The target is the CRISPR-associated protein Csx3 from Bacteroidota.

Target sequence: MHFELKEDEKWVVIHFEGEGIILPEELRTISPPDLVKLKLSHKGVVLSGRGPVWLYSFLTHFYHPAAFIATFDTHLNKAVVTSSHVSGFSEGDILEL

Starting nanobody, numbered sequentially along its chain: QVQLVESGGGLVQAGGSLRLSCAASGSIANADVIGWYRQAPGKQRELVAAILSGGSTMYADSVKGRFTLSRDNAKNTVYLQMNSLKPEDTAVYYCNVVIDGDYWGQGTQVTVSS

Computed backbone of the complex, before any changes:
Amino acid sequence: MHFELKEDEKWVVIHFEGEGIILPEELRTISPPDLVKLKLSHKGVVLSGRGPVWLYSFLTHFYHPAAFIATFDTHLNKAVVTSSHVSGFSEGDILEL
Amino acid sequence: QVQLVESGGGLVQAGGSLRLSCAASGSIANADVIGWYRQAPGKQRELVAAILSGGSTMYADSVKGRFTLSRDNAKNTVYLQMNSLKPEDTAVYYCNVVIDGDYWGQGTQVTVSS
């Protein structure tokens, strides 16, 4: 599992990409970027990448402390906010990347 | 307590290369994060590159393919090789180590002229 970051003013895009099929047991060993240690914990997180629903569920829970969480929708070509702890961002909001 | 000293900054023409070094006063082998951040005048500090405790490396999208992070455990030193430099890379570059504490160097200036 490979992670790439693109920092924006109010969020960070975390793009994940694997070299093939990810297995469920790999959840025990993947190390998603730690936003506190990277000095990014004040920002929202936009999750982007090809993966199964349970990987997205895992990553959404992992990043629960972020200011807000959004997921990139390839059909919309935009990110959708799925949860937020801050004013100015609400579930269903659309973010232009 | 860990002290960090950056070196290798300077003035370089666009398209050129620089190698930044960060020498630590003690072992950084068990650090949770070893990274480089930069801050341009009038801008917020941004992550450039990091090594995580699992050995994975991460790069800002703006520097991927041009910058390479590495380390020499015997010398307690981390390096940032910067190739194909652009004027937009002009900034003060800071070394950061997160271990039992959060330690910063004083920064080294990188200036890329057109």

All structures and binding effects here come from prediction, not from laboratory testing.

## Trial 1

Q: Binder Leu52 (CDR2) grazes target Ser31. In CDR3, Val98 grazes target Lys37 and Lys39, and Asp102 forms a salt bridge with Lys39. Are L52F, V98I and D102E together likely to harm binding?

A: Yes, likely very harmful. No reliable pose emerges. All three side chains grow, so crowding is possible, but no single replacement can be blamed.

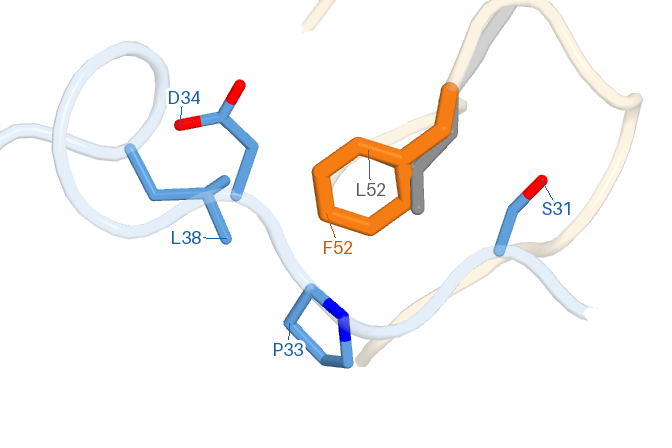
L52F overlaid on the earlier pose near target Ser31, Pro33 and Leu38, with the old side chain gray, the new one orange and target residues blue. Dashes in these pictures mark polar contacts in a single prediction; a bond that most other predictions lack is treated as absent in the text.

## Trial 2

Q: In binder CDR1, Asp32 and Val33 rest against target Lys37, with Asp32 forming a salt bridge. Do D32N and V33L make a better or worse predicted binder?

A: A far worse one, with no dependable pose. Asparagine lacks the charge that complements lysine, although the larger leucine may also contribute.

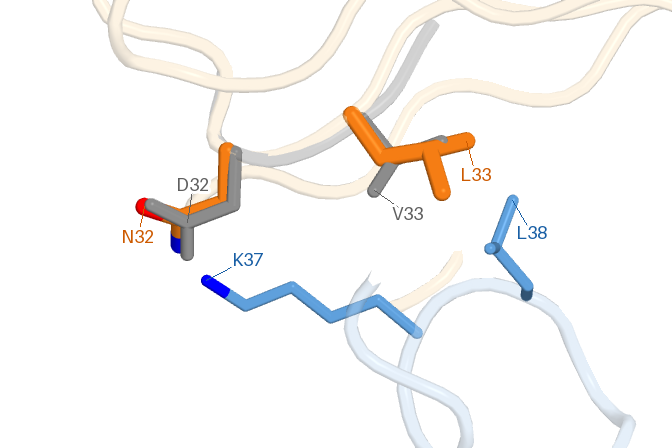
D32N and V33L beside target Lys37 and Leu38.

## Trial 3

Q: Binder Asp32 pairs with target Lys37, which Val98 only brushes. What do D32A and V98E do to predicted binding?

A: They weaken it, and the binder cannot be placed confidently. An acid at 98 apparently cannot substitute for the one at 32.

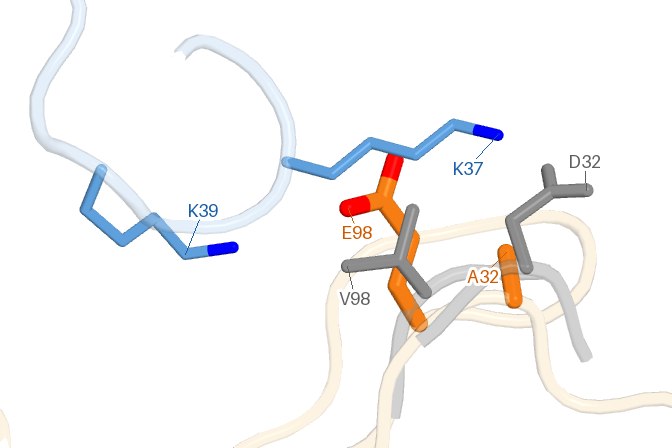
D32A and V98E near target Lys37 and Lys39.

## Trial 4

Q: Binder Val33 leans on target Lys37, while Asn96 (CDR3) hydrogen-bonds to target Lys39 and Asp102 pairs with its charge. Do V33L, N96L and D102G push predicted affinity up or down?

A: Sharply down, leaving the pose uncertain. Removing both polar partners of Lys39 is a plausible cause. The starting design remains the running best.

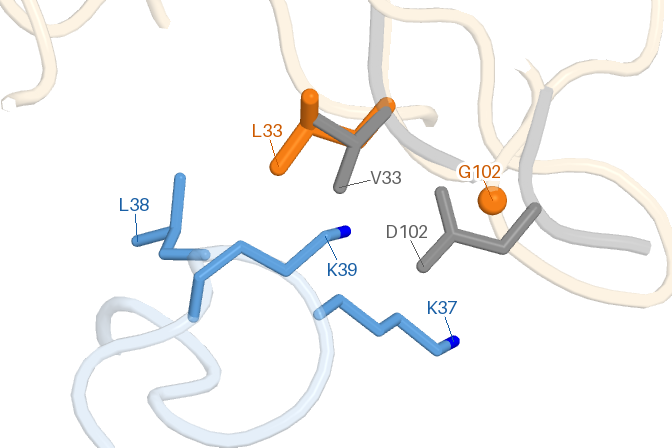
V33L and D102G overlaid on the earlier pose near target Lys37, Leu38 and Lys39.

## Trial 5

Q: Binder Met58 (CDR2) lies against target Leu5, Pro33 and Leu38, and Val98 skims target Lys37 and Lys39. Does the M58V, V98W variant retain, exceed or fall short of the running best's predicted binding?

A: It exceeds it and becomes the running best. Val58 keeps only Leu5, but Trp98 packs against Lys37, whose long hydrocarbon stem may suit a broad ring. Binder Val33 also gains target Leu38, and Leu52 gains Pro33. Either replacement could be responsible.

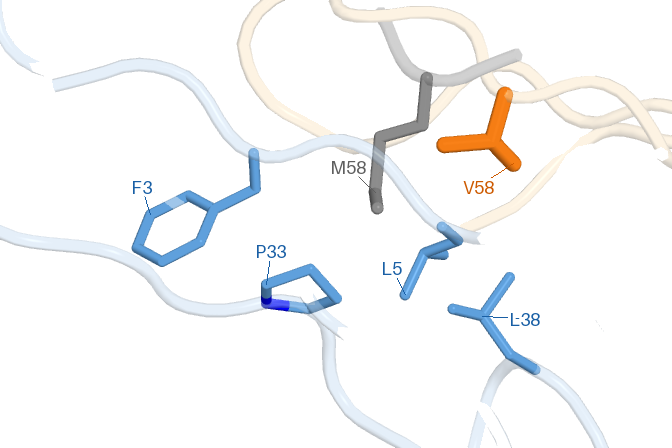
M58V among target Phe3, Leu5, Pro33 and Leu38.

## Trial 6

Q: Binder Ala31 (CDR1) has no lasting target contact, while Asp32 and Trp98 flank target Lys37. Are A31V, D32T and W98E likely to harm binding?

A: Yes, likely severely. Val31 stays uninvolved, Thr32 scarcely reaches Lys37, and binder Val33 loses target Leu38. Glu98 forms a salt bridge with Lys37, but this apparently cannot repay the lost packing and original bridge.

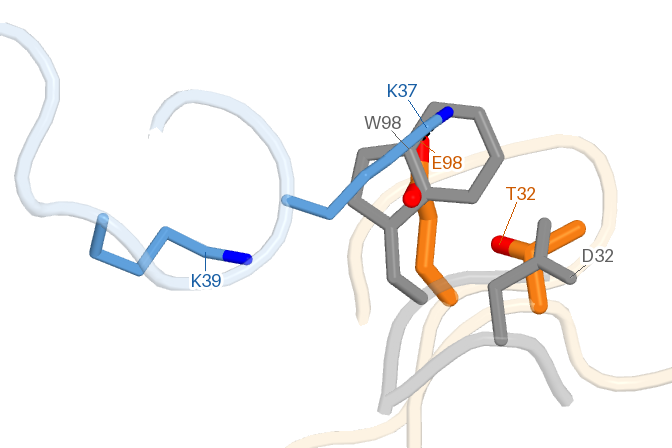
W98E and D32T near target Lys37 and Lys39.

## Trial 7

Q: Binder Trp98 lies along target Lys37. Does W98D alone make a better or worse predicted binder?

A: A worse one. Asp98 only brushes target Lys39, and binder Val33 and framework Tyr37 lose their packing on target Leu38. Binder Val58 gains target Pro33, but Asp61 nears the like-charged target Glu4. This isolated replacement suggests that position 98 benefits more from a broad surface than from a negative charge.

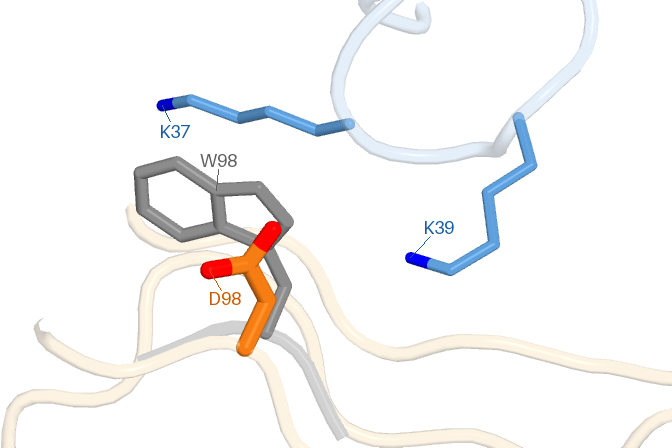
W98D near target Lys37 and Lys39.

## Trial 8

Q: Binder Val33 contacts target Lys37 and Leu38, and Leu52 contacts target Pro33 and Leu38. What do V33L and L52K do to predicted binding?

A: They weaken it greatly, and no convincing pose remains. Lysine would bring charge into a nonpolar patch, though V33L, common to other heavy losses, could also be responsible.

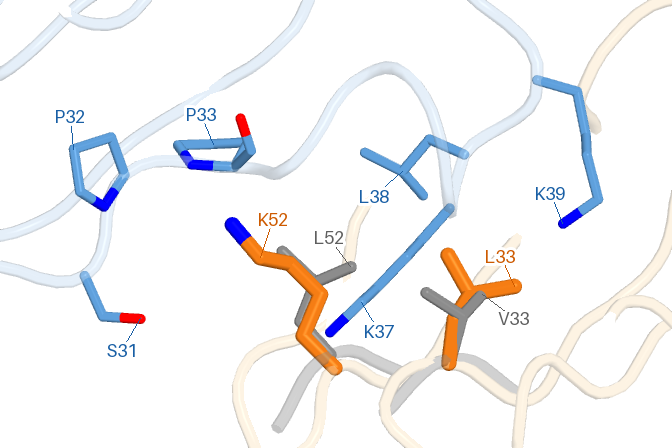
L52K and V33L overlaid on the earlier pose near target Pro33, Lys37 and Leu38.

## Trial 9

Q: Binder Asn96 hydrogen-bonds to target Lys39. Does N96Q push predicted affinity up or down?

A: Down. Gln96 merely grazes target Lys37 and Lys39, and binder Tyr37 loses its packing on target Leu38. The amide is unchanged, so the extra carbon probably carries it out of hydrogen-bonding position.

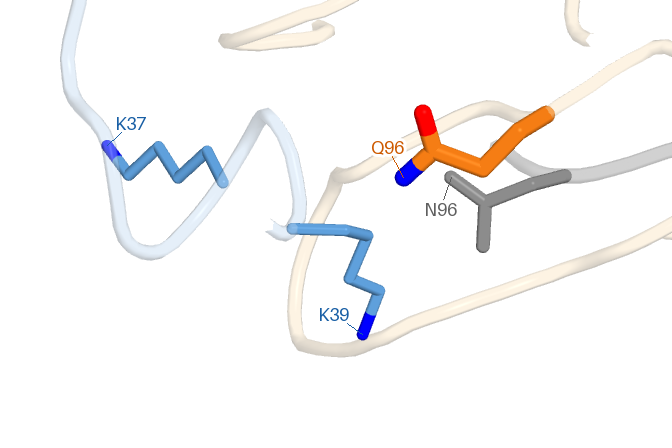
N96Q beside target Lys37 and Lys39.

## Trial 10

Q: Binder Val58 touches Leu5 in a target strand. Does V58H retain, exceed or fall short of the running best's predicted binding?

A: It exceeds it and is carried forward. His58 still packs on Leu5 and adds a hydrogen bond to its backbone. A compact polar ring seems to suit this strand, even though binder Tyr37 loses its packing on target Leu38.

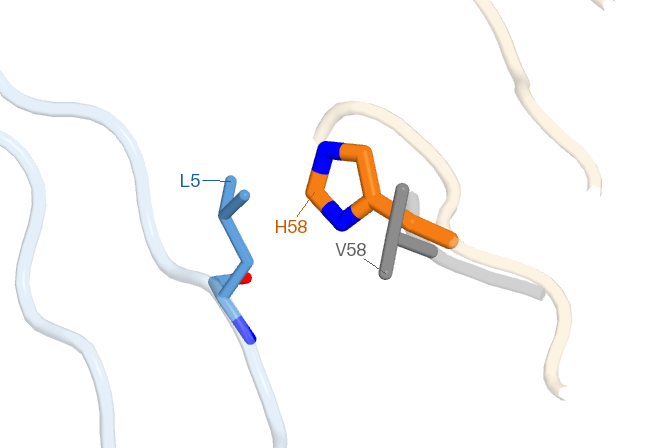
V58H against target Leu5.

## Trial 11

Q: Binder Gly54 (CDR2) skims target Ser31, and Asp102 pairs with target Lys39. Are G54V and D102E likely to harm binding?

A: Yes, likely by a wide margin. Val54 makes no stable contact. Glu102 keeps the salt bridge, but binder Asn96 loses its bond to Lys39 and Val33 loses target Leu38. New hydrogen bonds, from binder Ser56 to the target Phe3 backbone and from His58 to target Glu7, do not compensate. The longer acid may displace Lys39, or valine may strain CDR2.

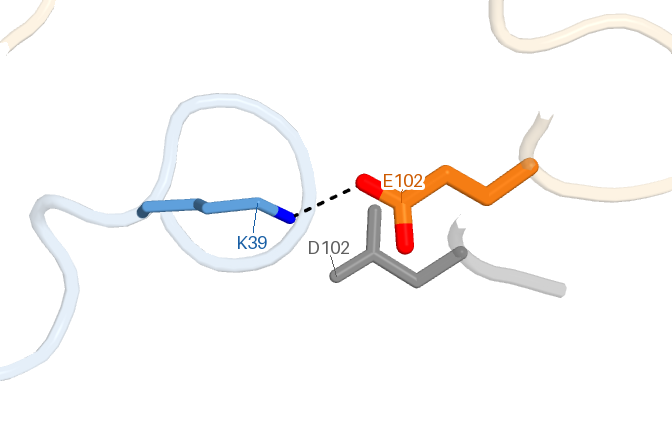
D102E beside target Lys39.

## Trial 12

Q: Binder Asp32 pairs with target Lys37, Ala50 (CDR2) brushes target Leu38, and Asn96 bonds to target Lys39. Do D32N, A50R and N96S make a better or worse predicted binder?

A: A much worse one, without a trustworthy pose. Both lysines have a partner altered, and a bulky charge arrives beside nonpolar Leu38. Any of these could matter.

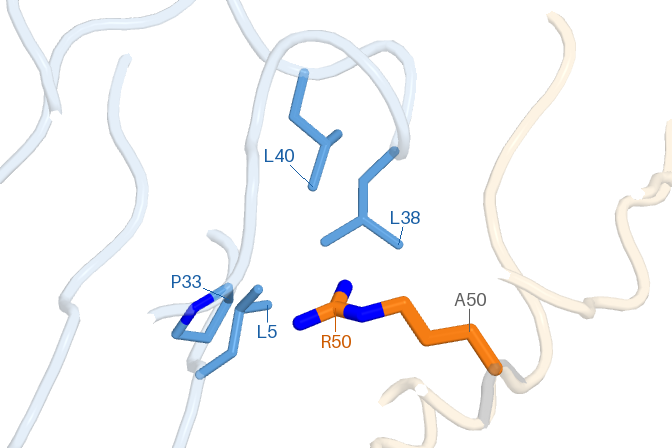
A50R overlaid on the earlier pose near target Leu5, Pro33, Leu38 and Leu40.

## Trial 13

Q: Binder Thr57 and Tyr59 (CDR2) and Asp100 (CDR3) make no consistent target contact. What do T57I, Y59L and D100G do to predicted binding?

A: They strengthen it, and all three enter the running best. The new residues also lack steady contact, so the contacts do not explain the gain.

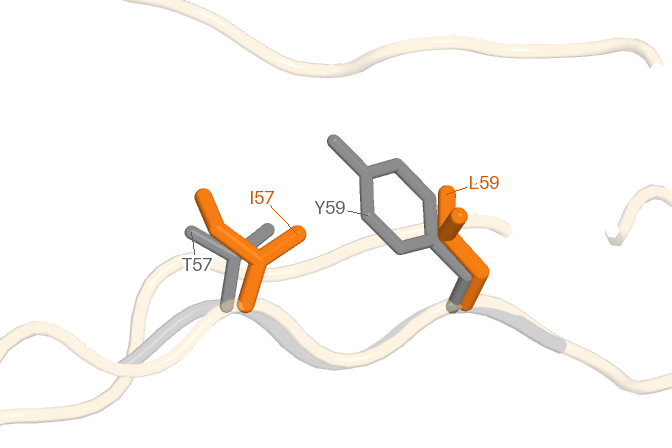
T57I and Y59L, with no target residue close enough to draw.

## Trial 14

Q: Binder Ala50 grazes target Leu38, and His58 rests on target Leu5. Do A50P and H58Y push predicted affinity up or down?

A: Far down, despite added contacts. Pro50 packs on Leu38, while Tyr58 spans target Phe3, Glu4 and Leu5 and bonds to the Phe3 backbone. Binder Leu47 gains target Glu7 and Leu38, and Trp98 gains Val36. Proline may distort the binder's backbone, or tyrosine may shift the pose, but the contacts alone give no explanation.

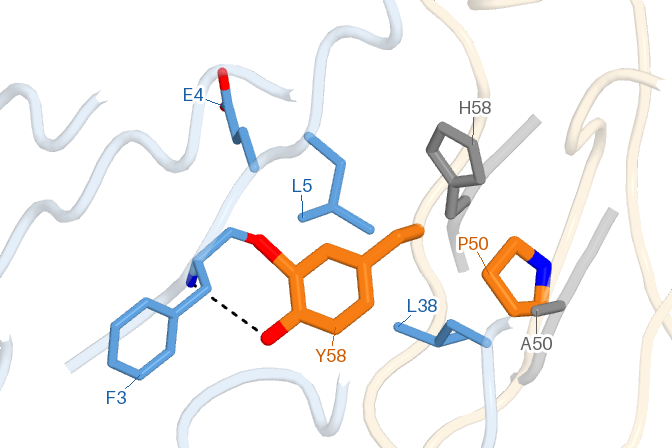
H58Y and A50P near target Phe3, Glu4, Leu5 and Leu38.

## Trial 15

Q: Binder Gly54 skims target Ser31, Trp98 lies along Lys37, and Asp102 pairs with Lys39. Does the G54Q, W98Y, D102Q variant retain, exceed or fall short of the running best's predicted binding?

A: It falls far short. Gln54 packs on Ser31, Tyr98 keeps Lys37, and Gln102 touches Lys39 and bonds to the Lys37 backbone. However, Lys39 loses its salt bridge, its bond to binder Asn96 and its packing with binder Tyr37, which plausibly outweighs the gains.

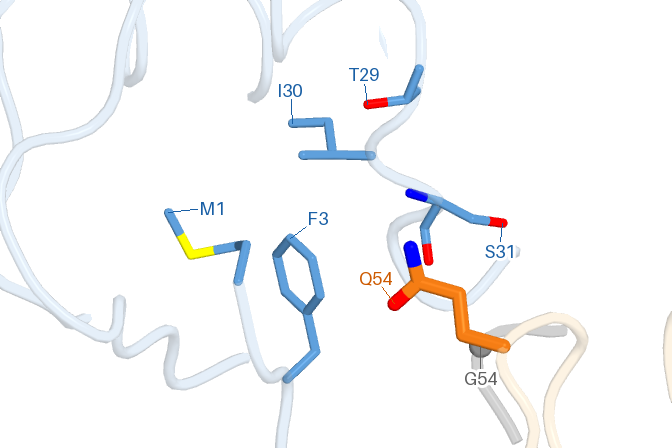
G54Q near target Phe3, Thr29, Ile30 and Ser31.

## Trial 16

Q: Binder Asp32, Val33 and Trp98 surround target Lys37, with Val33 also reaching target Leu38. Are D32H, V33H and W98R likely to harm binding?

A: Yes, likely very harmful, and the pose is unresolved. Removing an acid and adding a positive arginine probably makes this pocket inhospitable to lysine.

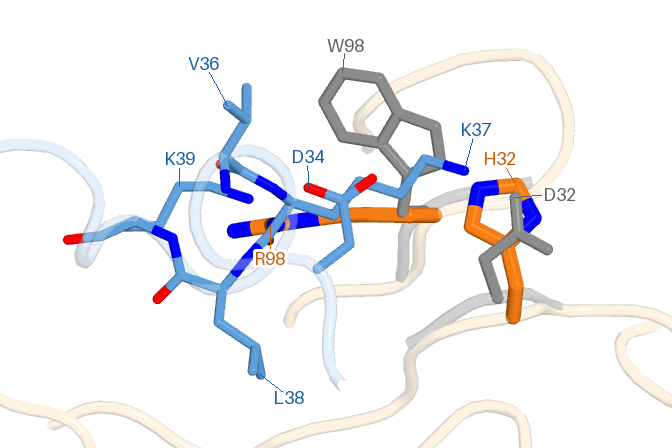
W98R and D32H overlaid on the earlier pose near target Asp34, Lys37 and Lys39.

## Trial 17

Q: Binder Ile34 (CDR1) has no regular target contact, Ser53 (CDR2) brushes target Ser31, and Trp98 rests on target Lys37. Do I34T, S53G and W98E make a better or worse predicted binder?

A: A far worse one. Thr34 and Gly53 leave the contacts unchanged, and Glu98 touches Lys37 without a salt bridge. Losing the ring may matter, as with W98D, and threonine might also loosen the binder's core.

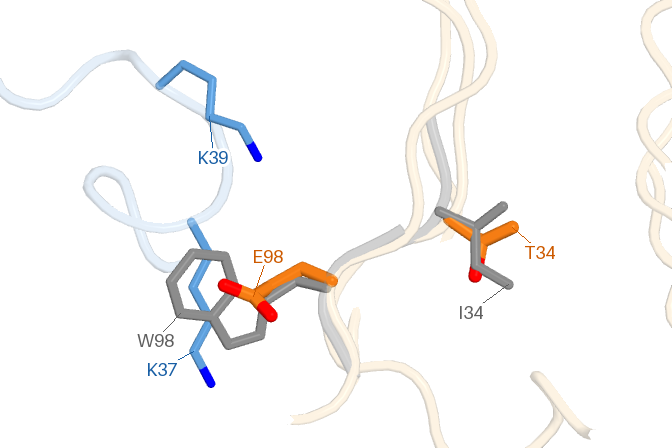
W98E and I34T with target Lys37 and Lys39.

## Trial 18

Q: Binder Leu52 nestles against target Leu5, Pro33 and Leu38. What does L52F alone do to predicted binding?

A: It weakens it. Phe52 keeps Leu5 and Pro33 but loses Leu38, while binder Ser53 gains target Ser31. Both side chains are hydrophobic, so leucine's branched shape probably fits this patch better than a flat ring.

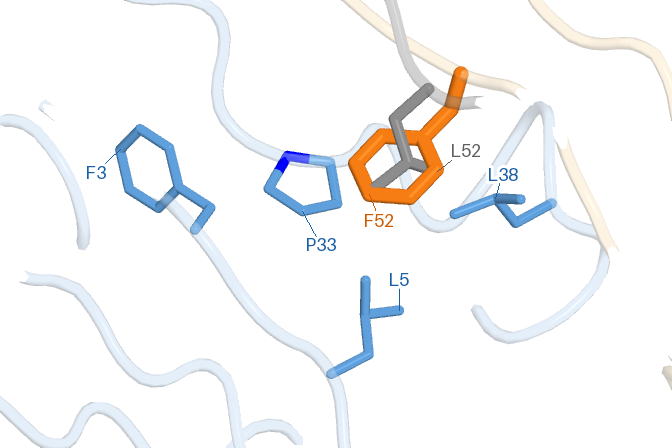
L52F among target Phe3, Leu5, Pro33 and Leu38.

## What the predictions favor

The overall best comes from trial 13 and carries T57I, M58H, Y59L, V98W and D100G. Its predicted binding is far better than the start's, with moderate confidence in the interface.

Final sequence: QVQLVESGGGLVQAGGSLRLSCAASGSIANADVIGWYRQAPGKQRELVAAILSGGSIHLADSVKGRFTLSRDNAKNTVYLQMNSLKPEDTAVYYCNVWIGGDYWGQGTQVTVSS

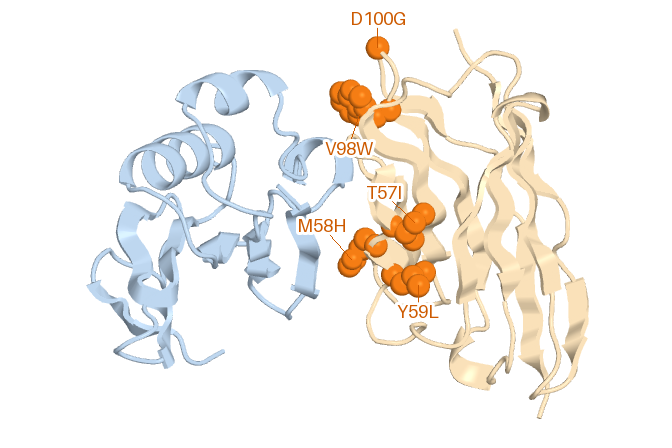
The final complex, with the target pale blue, the binder pale orange and side chains that differ from the start as orange spheres.

The predictions favor giving two target lysines both polar partners and nonpolar cover. Lys37, in a helix, takes a salt bridge from binder Asp32 and packing from Val33 and the broad ring of Trp98. Lys39, in a loop, takes a short acid at binder 102, a short amide at 96, and packing from framework Tyr37 and Trp104. Binder Tyr37 also bonds to the target Leu38 backbone.

The target's nonpolar patch of Leu5, Pro33 and Leu38 favors leucine at binder 52, with a compact histidine at 58 against Leu5. That histidine's backbone hydrogen bond does not persist in the final model.

Single replacements argue against aspartate at binder 98, glutamine at 96 and phenylalanine at 52. Combined replacements suggest, less firmly, avoiding changes to Asp32 or Asp102, extra bulk at 33, 50 or 54, and positive charge near Lys37 or Leu38. Added contacts alone do not ensure better predicted binding.